User: What is the target, and where does the binder sit on it? Here are the sequences.

Target: MMKIEIPGKGKINFKYLVSDFTGTLSIDGNLVPGVKEKLNQIAQFLEIYILTADTFGKAKEALKETKVKTYILEPENEDLQKENFIKKLGSEYVIALGNGKNDRKMVKQAKIGIAVMLEEGCAVETLINADIVVKSPIDALNLILNPKRLIAVLRT

Starting minibinder: SNPGKRKVKSVDVDELGDFVEVELEDGIVILFKNGNFTKERVERLIERNRLDAEQLYEAAKKAVERIKDPYRRRIAQSFADGVEKVLQ

In silico complex, binder last:
Amino acid sequence: MMKIEIPGKGKINFKYLVSDFTGTLSIDGNLVPGVKEKLNQIAQFLEIYILTADTFGKAKEALKETKVKTYILEPENEDLQKENFIKKLGSEYVIALGNGKNDRKMVKQAKIGIAVMLEEGCAVETLINADIVVKSPIDALNLILNPKRLIAVLRT
Amino acid sequence: SNPGKRKVKSVDVDELGDFVEVELEDGIVILFKNGNFTKERVERLIERNRLDAEQLYEAAKKAVERIKDPYRRRIAQSFADGVEKVLQ
């Protein structure tokens, strides 16, 4: 659990990090270097959920040494399934990461949504529905590990 | 016994009844949206995720026995019935 206060957004009690895998945490199915270690650091105080529709893909192998819970979604209406997952956890407790068009509802629904503009691209709809844009998953995870950065970006 | 099939650890229904949750022995959870659990839809779940259908049915039946909330239990029963149709 992570408690912060952001002027303009109030007091926030984060319990969960929810992220897409493909193109958000990875390039071509391989985790961006450093992501594994930062996920394990964050797992000490947040529950981490990875949402993917890929049942046989590289996500399981790439994440095997991490303290995350991986959820496999049905292929239809992934955007709605991701949004519903955020609502199920309680949107007010969630930081969400995404890059694809299927992530647009999830990043909007979460208390804080972060769009990751990595080499596989970031859908414009996800950019405009997020609260923060970063150029790498490392930058996103470091906002969580160094919350003064998160507060500085979002305060009014 | 099929080395390509994933072993089912448990079945549950989320607190709001929106998903059937299929937990695998490796810790991965498959979310299956509550709805009409037709044979065809359950076949796709099993095939797509390479599940052991008999283990899935046994886990679904155990969920029906375990869940006390009548609404969530009816969802588990409906899901178990859908899996049973695949096994027939």
């Amino acid at each position: 659990m992570m408690k912060i206060e952001i002027p303009g957004k109030g007091k926030i009690n984060f319990k969960y990090l929810v992220s897409d895998f493909t193109g958000t945490l990875s390039i071509d199915g391989n985790l961006v270097p450093g992501v594994k270690e930062k996920l394990n650091q964050i797992a000490q105080f947040l529950e981490i959920y990875i949402l993917t529709a890929d049942t046989f893909g590289k996500a399981k192998e790439a994440l095997k040494e991490t303290k995350v819970k991986t959820y496999i979604l049905e292929p239809e209406n992934e955007d709605l399934q991701k949004e519903n997952f955020i609502k199920k956890l309680g949107s007010e407790y969630v930081i969400a990461l995404g890059n694809g068009k299927n992530d647009r509802k999830m990043v909007k629904q979460a208390k804080i949504g972060i769009a990751v503009m990595l080499e596989e691209g970031c859908a414009v709809e996800t950019l405009i529905n997020a609260d923060i844009v970063v150029k790498s998953p490392i930058d996103a995870l470091n906002l969580i590990l160094n919350p003064k950065r998160l507060i500085a970006v979002l305060r009014t | 016994s099929n080395p390509g099939k994933r072993k089912v650890k448990s079945v549950d229904v989320d607190e709001l009844g929106d998903f059937v949750e299929v937990e695998l022995e490796d810790g991965i959870v498959i979310l299956f949206k509550n709805g009409n659990f037709t044979k065809e839809r359950v076949e796709r779940l099993i095939e797509r995720n390479r599940l052991d259908a008999e283990q899935l049915y046994e886990a679904a039946k155990k969920a029906v026995e375990r869940i006390k909330d009548p609404y969530r239990r009816r969802i588990a029963q409906s899901f178990a019935d859908g899996v049973e149709k695949v096994l027939q």

Reply: The target is a bacterial protein, ATPase P. Its site centres on a strand, Lys69 to Leu73, flanked by loops and by helices carrying Lys60 and Lys88. The third strand of the 88-residue binder pairs with it through backbone hydrogen bonds to target Thr70 and Ile72. All complexes here are modelled, so structures and binding outcomes alike are predictions, not measurements. Each trial edits the best binder so far, the parent, and replaces it only by improving on it.

User: What happens with V29I, L45F and N49H?

Reply: Predicted binding is stronger, and this becomes the parent. Binder Ile29 keeps valine's strand pairing and contact with target Tyr71. In the binder's first helix, His49 rests against target Thr55, which asparagine only grazes, while position 45 has no steady contact before or after. The salt bridge to target Lys88 passes from binder Glu21 to Asp14. No single edit can be credited.

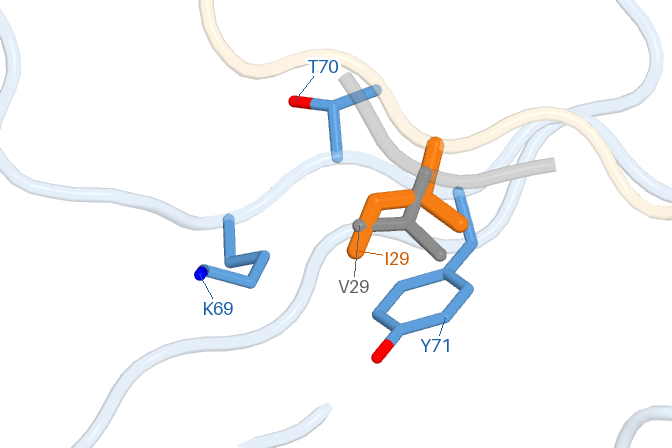
V29I beside target Lys69, Thr70 and Tyr71, with the old side chain gray, the new one orange and target residues blue. These views use one predicted model apiece and draw its polar contacts as dashes; only those that persist from model to model count as bonds in the text.

User: How about R6A with G35R?

Reply: The pair is predicted to be beneficial and is carried forward. Both sit in binder loops. Arg35 forms a salt bridge with target Glu76, where glycine offers no side chain. Ala6 just brushes target Phe56 and removes a positive charge near target Lys60. Better charge matching at either position may explain the gain.

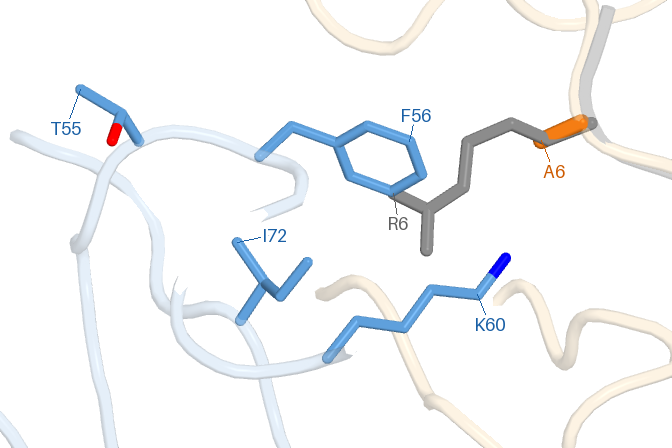
R6A near target Thr55, Phe56, Lys60 and Ile72.

User: What do D26I and R35K do?

Reply: Predicted binding is weaker. In a binder loop, Ile26 lies against target Phe56 and Lys60 but cannot keep aspartate's salt bridge to that lysine. Binder Lys35, though still positive, hardly reaches target Glu76. The lost charge pairs probably outweigh the added hydrophobic contact.

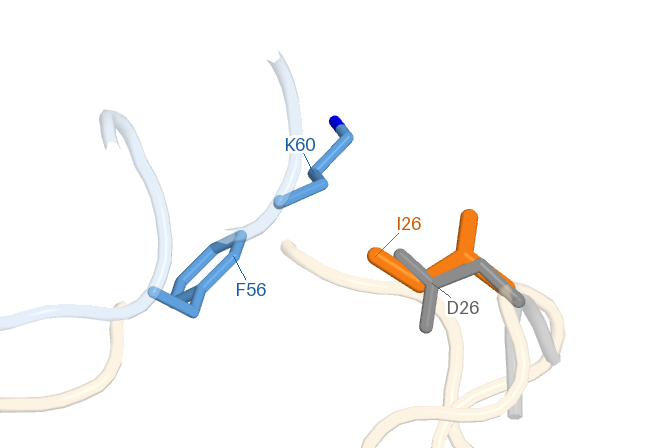
D26I with target Phe56 and Lys60.

User: And I28D, K33F and R35A?

Reply: These are predicted to be strongly deleterious. On the binder's pairing strand, Asp28 trades isoleucine's packing against target Lys60 and Ile72 for a salt bridge to Lys60 and hydrogen bonds to Thr70. Such bonds may not repay the cost of stripping water from a charge. Binder Ala35 also loses target Glu76, while Phe33 keeps lysine's contacts with target Glu74.

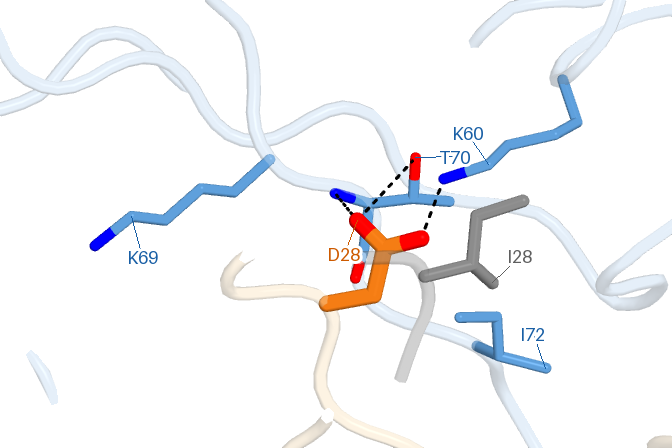
I28D among target Lys60, Lys69, Thr70 and Ile72.

User: What comes of D26Q, I29Q and R41H?

Reply: The trial gives weaker predicted binding. Binder Gln26 hydrogen-bonds to the backbone of target Lys60 in place of the salt bridge, which binder Glu25 takes up. Binder Gln29 keeps the strand pairing but loses the parent's contact with target Lys69, and binder His41 gives up a faint touch on target Glu74. Glutamine also favors strands less than isoleucine does, which may contribute.

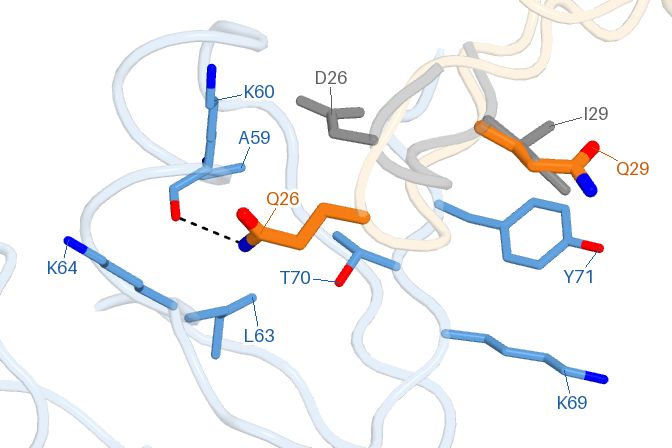
I29Q and D26Q with target residues including Lys60, Lys69 and Tyr71.

User: How do E21K, L31A and R48P fare?

Reply: Predicted binding is much weaker, and the binder cannot be placed reliably, so its new contacts are unknown. In the parent, Leu31 sits against target Tyr71, while binder Glu21 and Arg48 only skim the target. Alanine would shrink that hydrophobic contact, lysine reverses a charge, and proline could disrupt the binder's first helix.

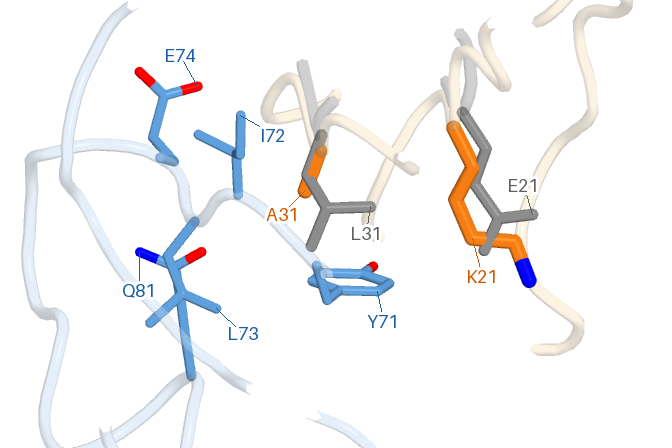
L31A and E21K near target Tyr71, Ile72, Leu73, Glu74 and Gln81.

User: What about D18Y, F32L and K33P?

Reply: Predicted binding is stronger, making this the new parent. In a binder loop, Tyr18 reaches target Asn84 and Lys87, where aspartate has no steady partner. On the pairing strand, binder Leu32 meets target Glu74 more fully than phenylalanine does. Binder Pro33 loses a backbone hydrogen bond to target Glu74 but nestles against Glu74, Glu76 and Gln81. Binder Phe19 also gains target Asn84 and Phe85, so broader packing plausibly explains the combined gain.

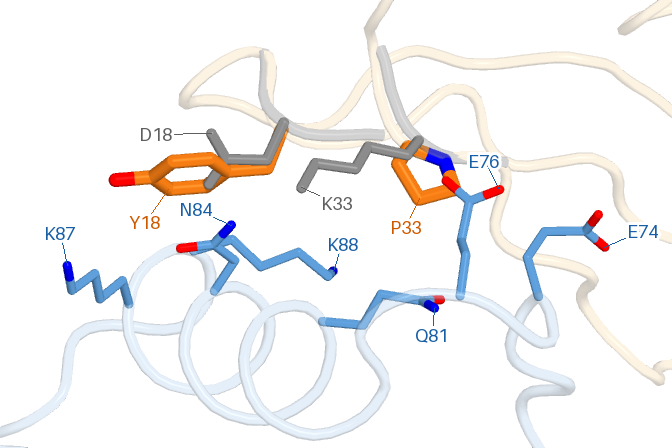
K33P and D18Y near target Glu74, Glu76, Gln81, Asn84 and Lys87, with the old binder laid onto the new pose.

User: What is the effect of D14V, I28N and I29K?

Reply: The set is predicted to be strongly deleterious, with no dependable bound arrangement. The parent's Asp14 touches target Lys88, its Ile28 contacts target Lys60, Thr70 and Ile72, and its Ile29 covers target Lys69 and Tyr71. Making both isoleucines polar may undermine this central packing, and the new lysine could repel target Lys69.

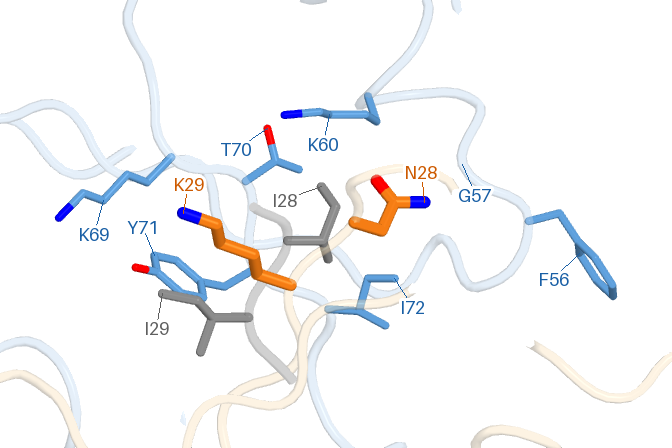
I29K and I28N with target residues including Lys60, Lys69, Tyr71 and Ile72.

User: And D14W, I28N and I29W?

Reply: Predicted binding is far weaker. Binder Trp14 extends from target Lys88 to Tyr71 and Phe85, and binder Trp29 keeps isoleucine's contacts. However, binder Asn28 no longer meets target Thr70, and binder Leu16, Tyr18 and Phe19 lose contacts with the target helix. The bulky Trp14 may displace its neighbours, and asparagine probably suits target Ile72 poorly.

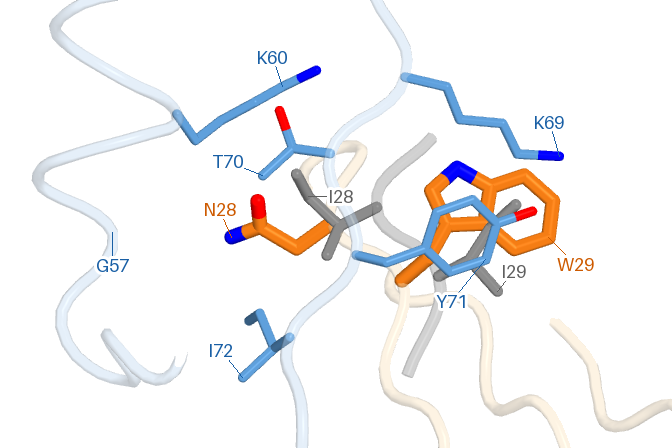
I29W and I28N beside target Lys60, Lys69, Thr70, Tyr71 and Ile72.

User: Where do F19D and L31F lead?

Reply: They lead to much weaker predicted binding. On the binder's second strand, Phe19 spans target Gln81, Asn84, Phe85 and Lys88, whereas Asp19 offers only a salt bridge to Lys88. Binder Phe31 retains leucine's contacts and adds target Leu73. Losing the ring at position 19 looks the likelier cause, though the edits are not separated.

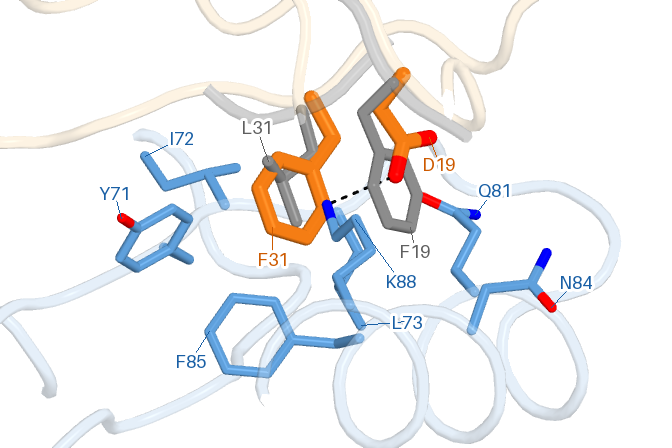
L31F and F19D with target residues including Tyr71, Leu73, Phe85 and Lys88.

User: What happens with I28E, P33S and R41S?

Reply: Together they are predicted to be highly deleterious, and the binder's placement is uncertain. Glutamate would put a charge where binder Ile28 meets target Ile72. Serine lacks the proline ring that fits against target Glu74, Glu76 and Gln81, and binder Ser41 cannot reproduce the parent's salt bridge from Arg41 to target Glu76. Any of these could matter.

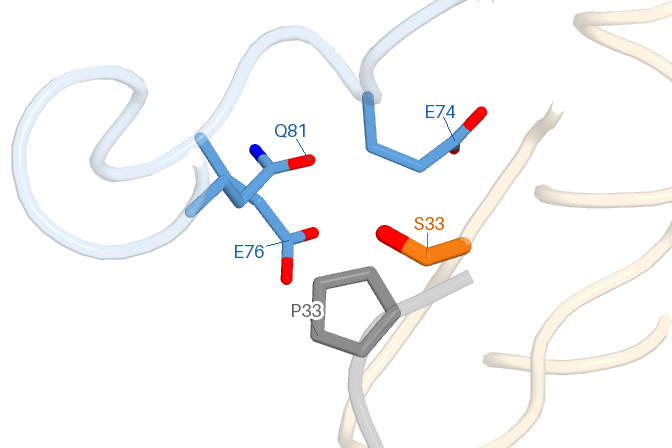
P33S near target Glu74, Glu76 and Gln81, with the variant laid onto the parent's pose.

User: How about F19Y, I29V and R35F?

Reply: Predicted binding is weaker. Binder Tyr19 preserves the ring's packing and adds hydrogen bonds to the backbone of target Gln81 and Phe85. But the smaller binder Val29 loses target Lys69, and binder Phe35 leans on target Glu76 with no charge to complement it. Those losses may outweigh anything the hydroxyl supplies.

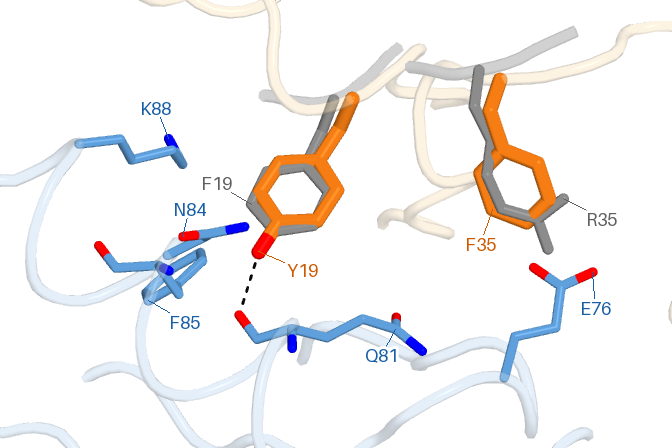
F19Y and R35F with target Glu76, Gln81, Asn84, Phe85 and Lys88.

User: What do Y18G, D26N and K68E do?

Reply: They make predicted binding much weaker. Binder Gly18 loses tyrosine's hold on target Asn84 and Lys87 and may loosen its loop. Uncharged binder Asn26 forfeits the salt bridge and scarcely meets target Lys60. Binder position 68 has no steady target contact either way, so the other edits are the more evident suspects.

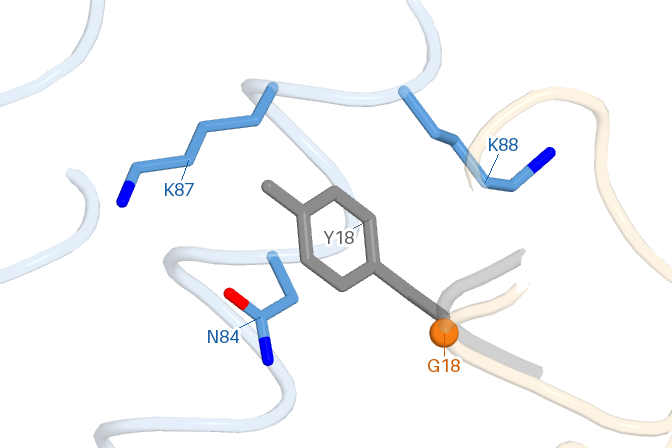
Y18G beside target Asn84, Lys87 and Lys88.

User: And F19L with L31Y?

Reply: This pair is predicted to be strongly deleterious, and no trustworthy complex emerges. In the parent, Phe19 and Leu31 both touch target Phe85. Leucine at 19 may cover the target helix less well, while tyrosine at 31 may crowd the patch around target Tyr71 or bury a hydroxyl there.

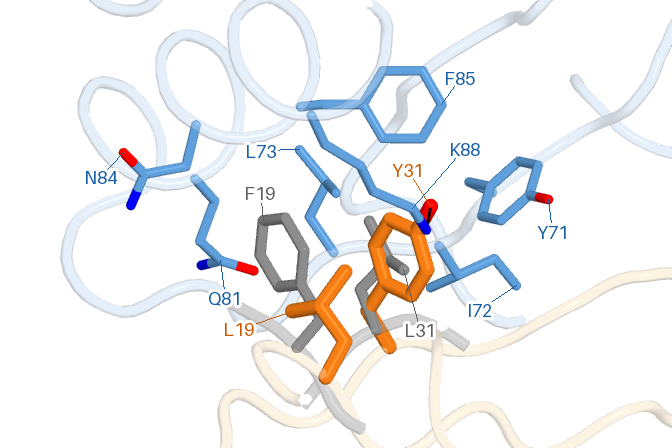
L31Y and F19L with target residues including Tyr71, Leu73, Asn84 and Phe85.

User: What comes of I29V, P33Y and H49F?

Reply: Weaker binding is predicted. Binder Val29 again loses target Lys69. Binder Tyr33 regains the backbone hydrogen bond to target Glu74 but drops Glu76, and binder Phe49 exchanges histidine's hydrogen bond with target Glu74 for packing against Phe56 and Ile72. The whole binder shifts, with its Asp14 and Leu16 leaving target Lys88, so the cause is hard to localize.

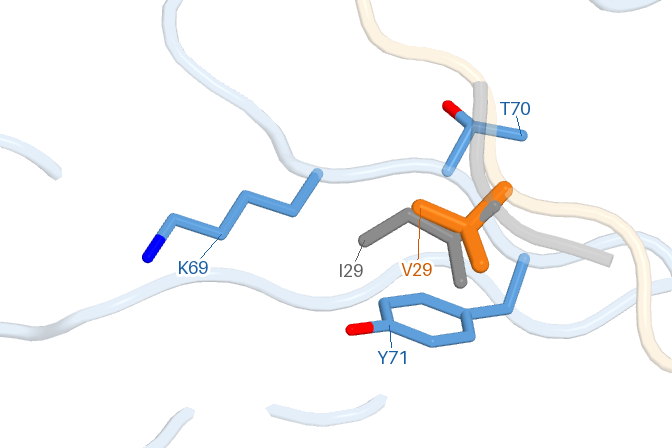
I29V next to target Lys69, Thr70 and Tyr71.

User: How do F45R and R48K fare?

Reply: These helix edits are predicted to be deleterious. Binder Arg45 keeps phenylalanine's contact with target Glu74 and adds a salt bridge. Binder Lys48 retains arginine's bridge to that glutamate but loses target Pro75, and binder Ile30 parts from target Ile72. Extra charge at an already paired glutamate may not compensate for lost packing.

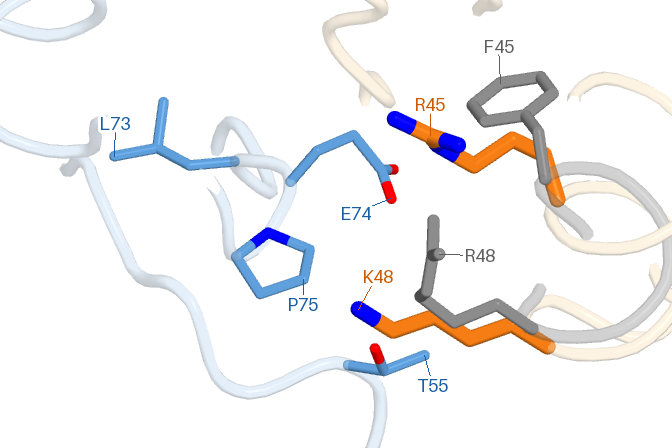
R48K and F45R near target Thr55, Leu73, Glu74 and Pro75.

User: What about E21D, D26E and R41K?

Reply: Predicted binding is weaker, although every charge is conserved. Binder Asp21 and Glu26 keep the salt bridges to target Lys88 and Lys60, respectively, and packing on target Phe56 grows. Binder Lys41, however, loses arginine's bridge to target Glu76, and binder Ile30 loses target Ile72. Arginine's reach may matter, but these mixed changes do not clearly explain the result.

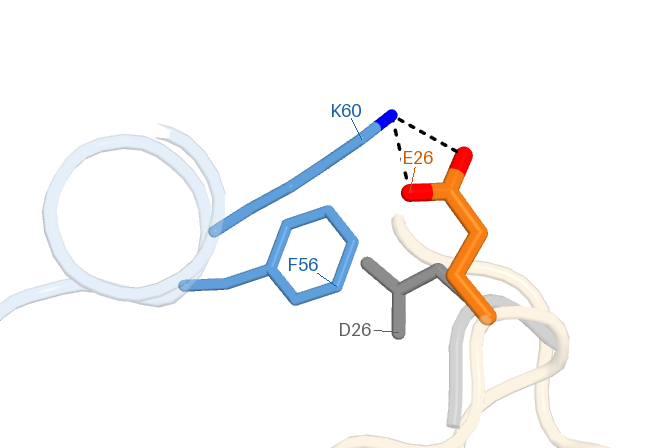
D26E with target Phe56 and Lys60.

User: Which design is best overall?

Reply: It is the one carrying R6A, D18Y, V29I, F32L, K33P, G35R, L45F and N49H. Its predicted binding is much stronger than the starting design's, and its interface is modelled with confidence.

Final sequence: SNPGKAKVKSVDVDELGYFVEVELEDGIIILLPNRNFTKERVERFIERHRLDAEQLYEAAKKAVERIKDPYRRRIAQSFADGVEKVLQ

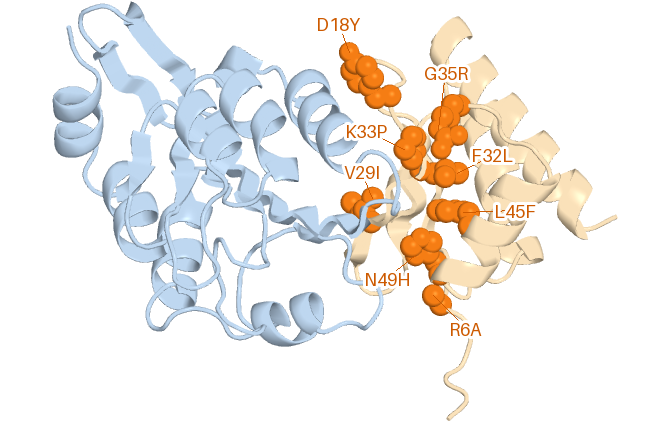
The final complex, with the target pale blue, the binder pale orange and side chains that differ from the start as orange spheres.

User: So what does this target want from a binder?

Reply: The predictions favor a paired strand surrounded by close packing, though the edits come in groups and each position's preference is an inference. Binder positions 29 and 31 supply the backbone pairing, with isoleucines at 28 and 29 and leucine at 31 covering the target strand. Aromatic rings at binder 18 and 19 suit the target helix from Gln81 to Lys88, and Leu32 and Pro33 of the binder fit the target loop around Glu74.

At the rim, the predictions favor complementary charges: binder Asp26 for target Lys60, binder Glu21 for target Lys88, and binder arginines at 35, 41 and 48 for target Glu76 and Glu74. They disfavor designs with a polar residue at 28, no ring at 18 or 19, a much smaller or larger residue at 31, or lysine in place of those arginines. Above all, they argue against giving up central packing to gain a salt bridge or hydrogen bond.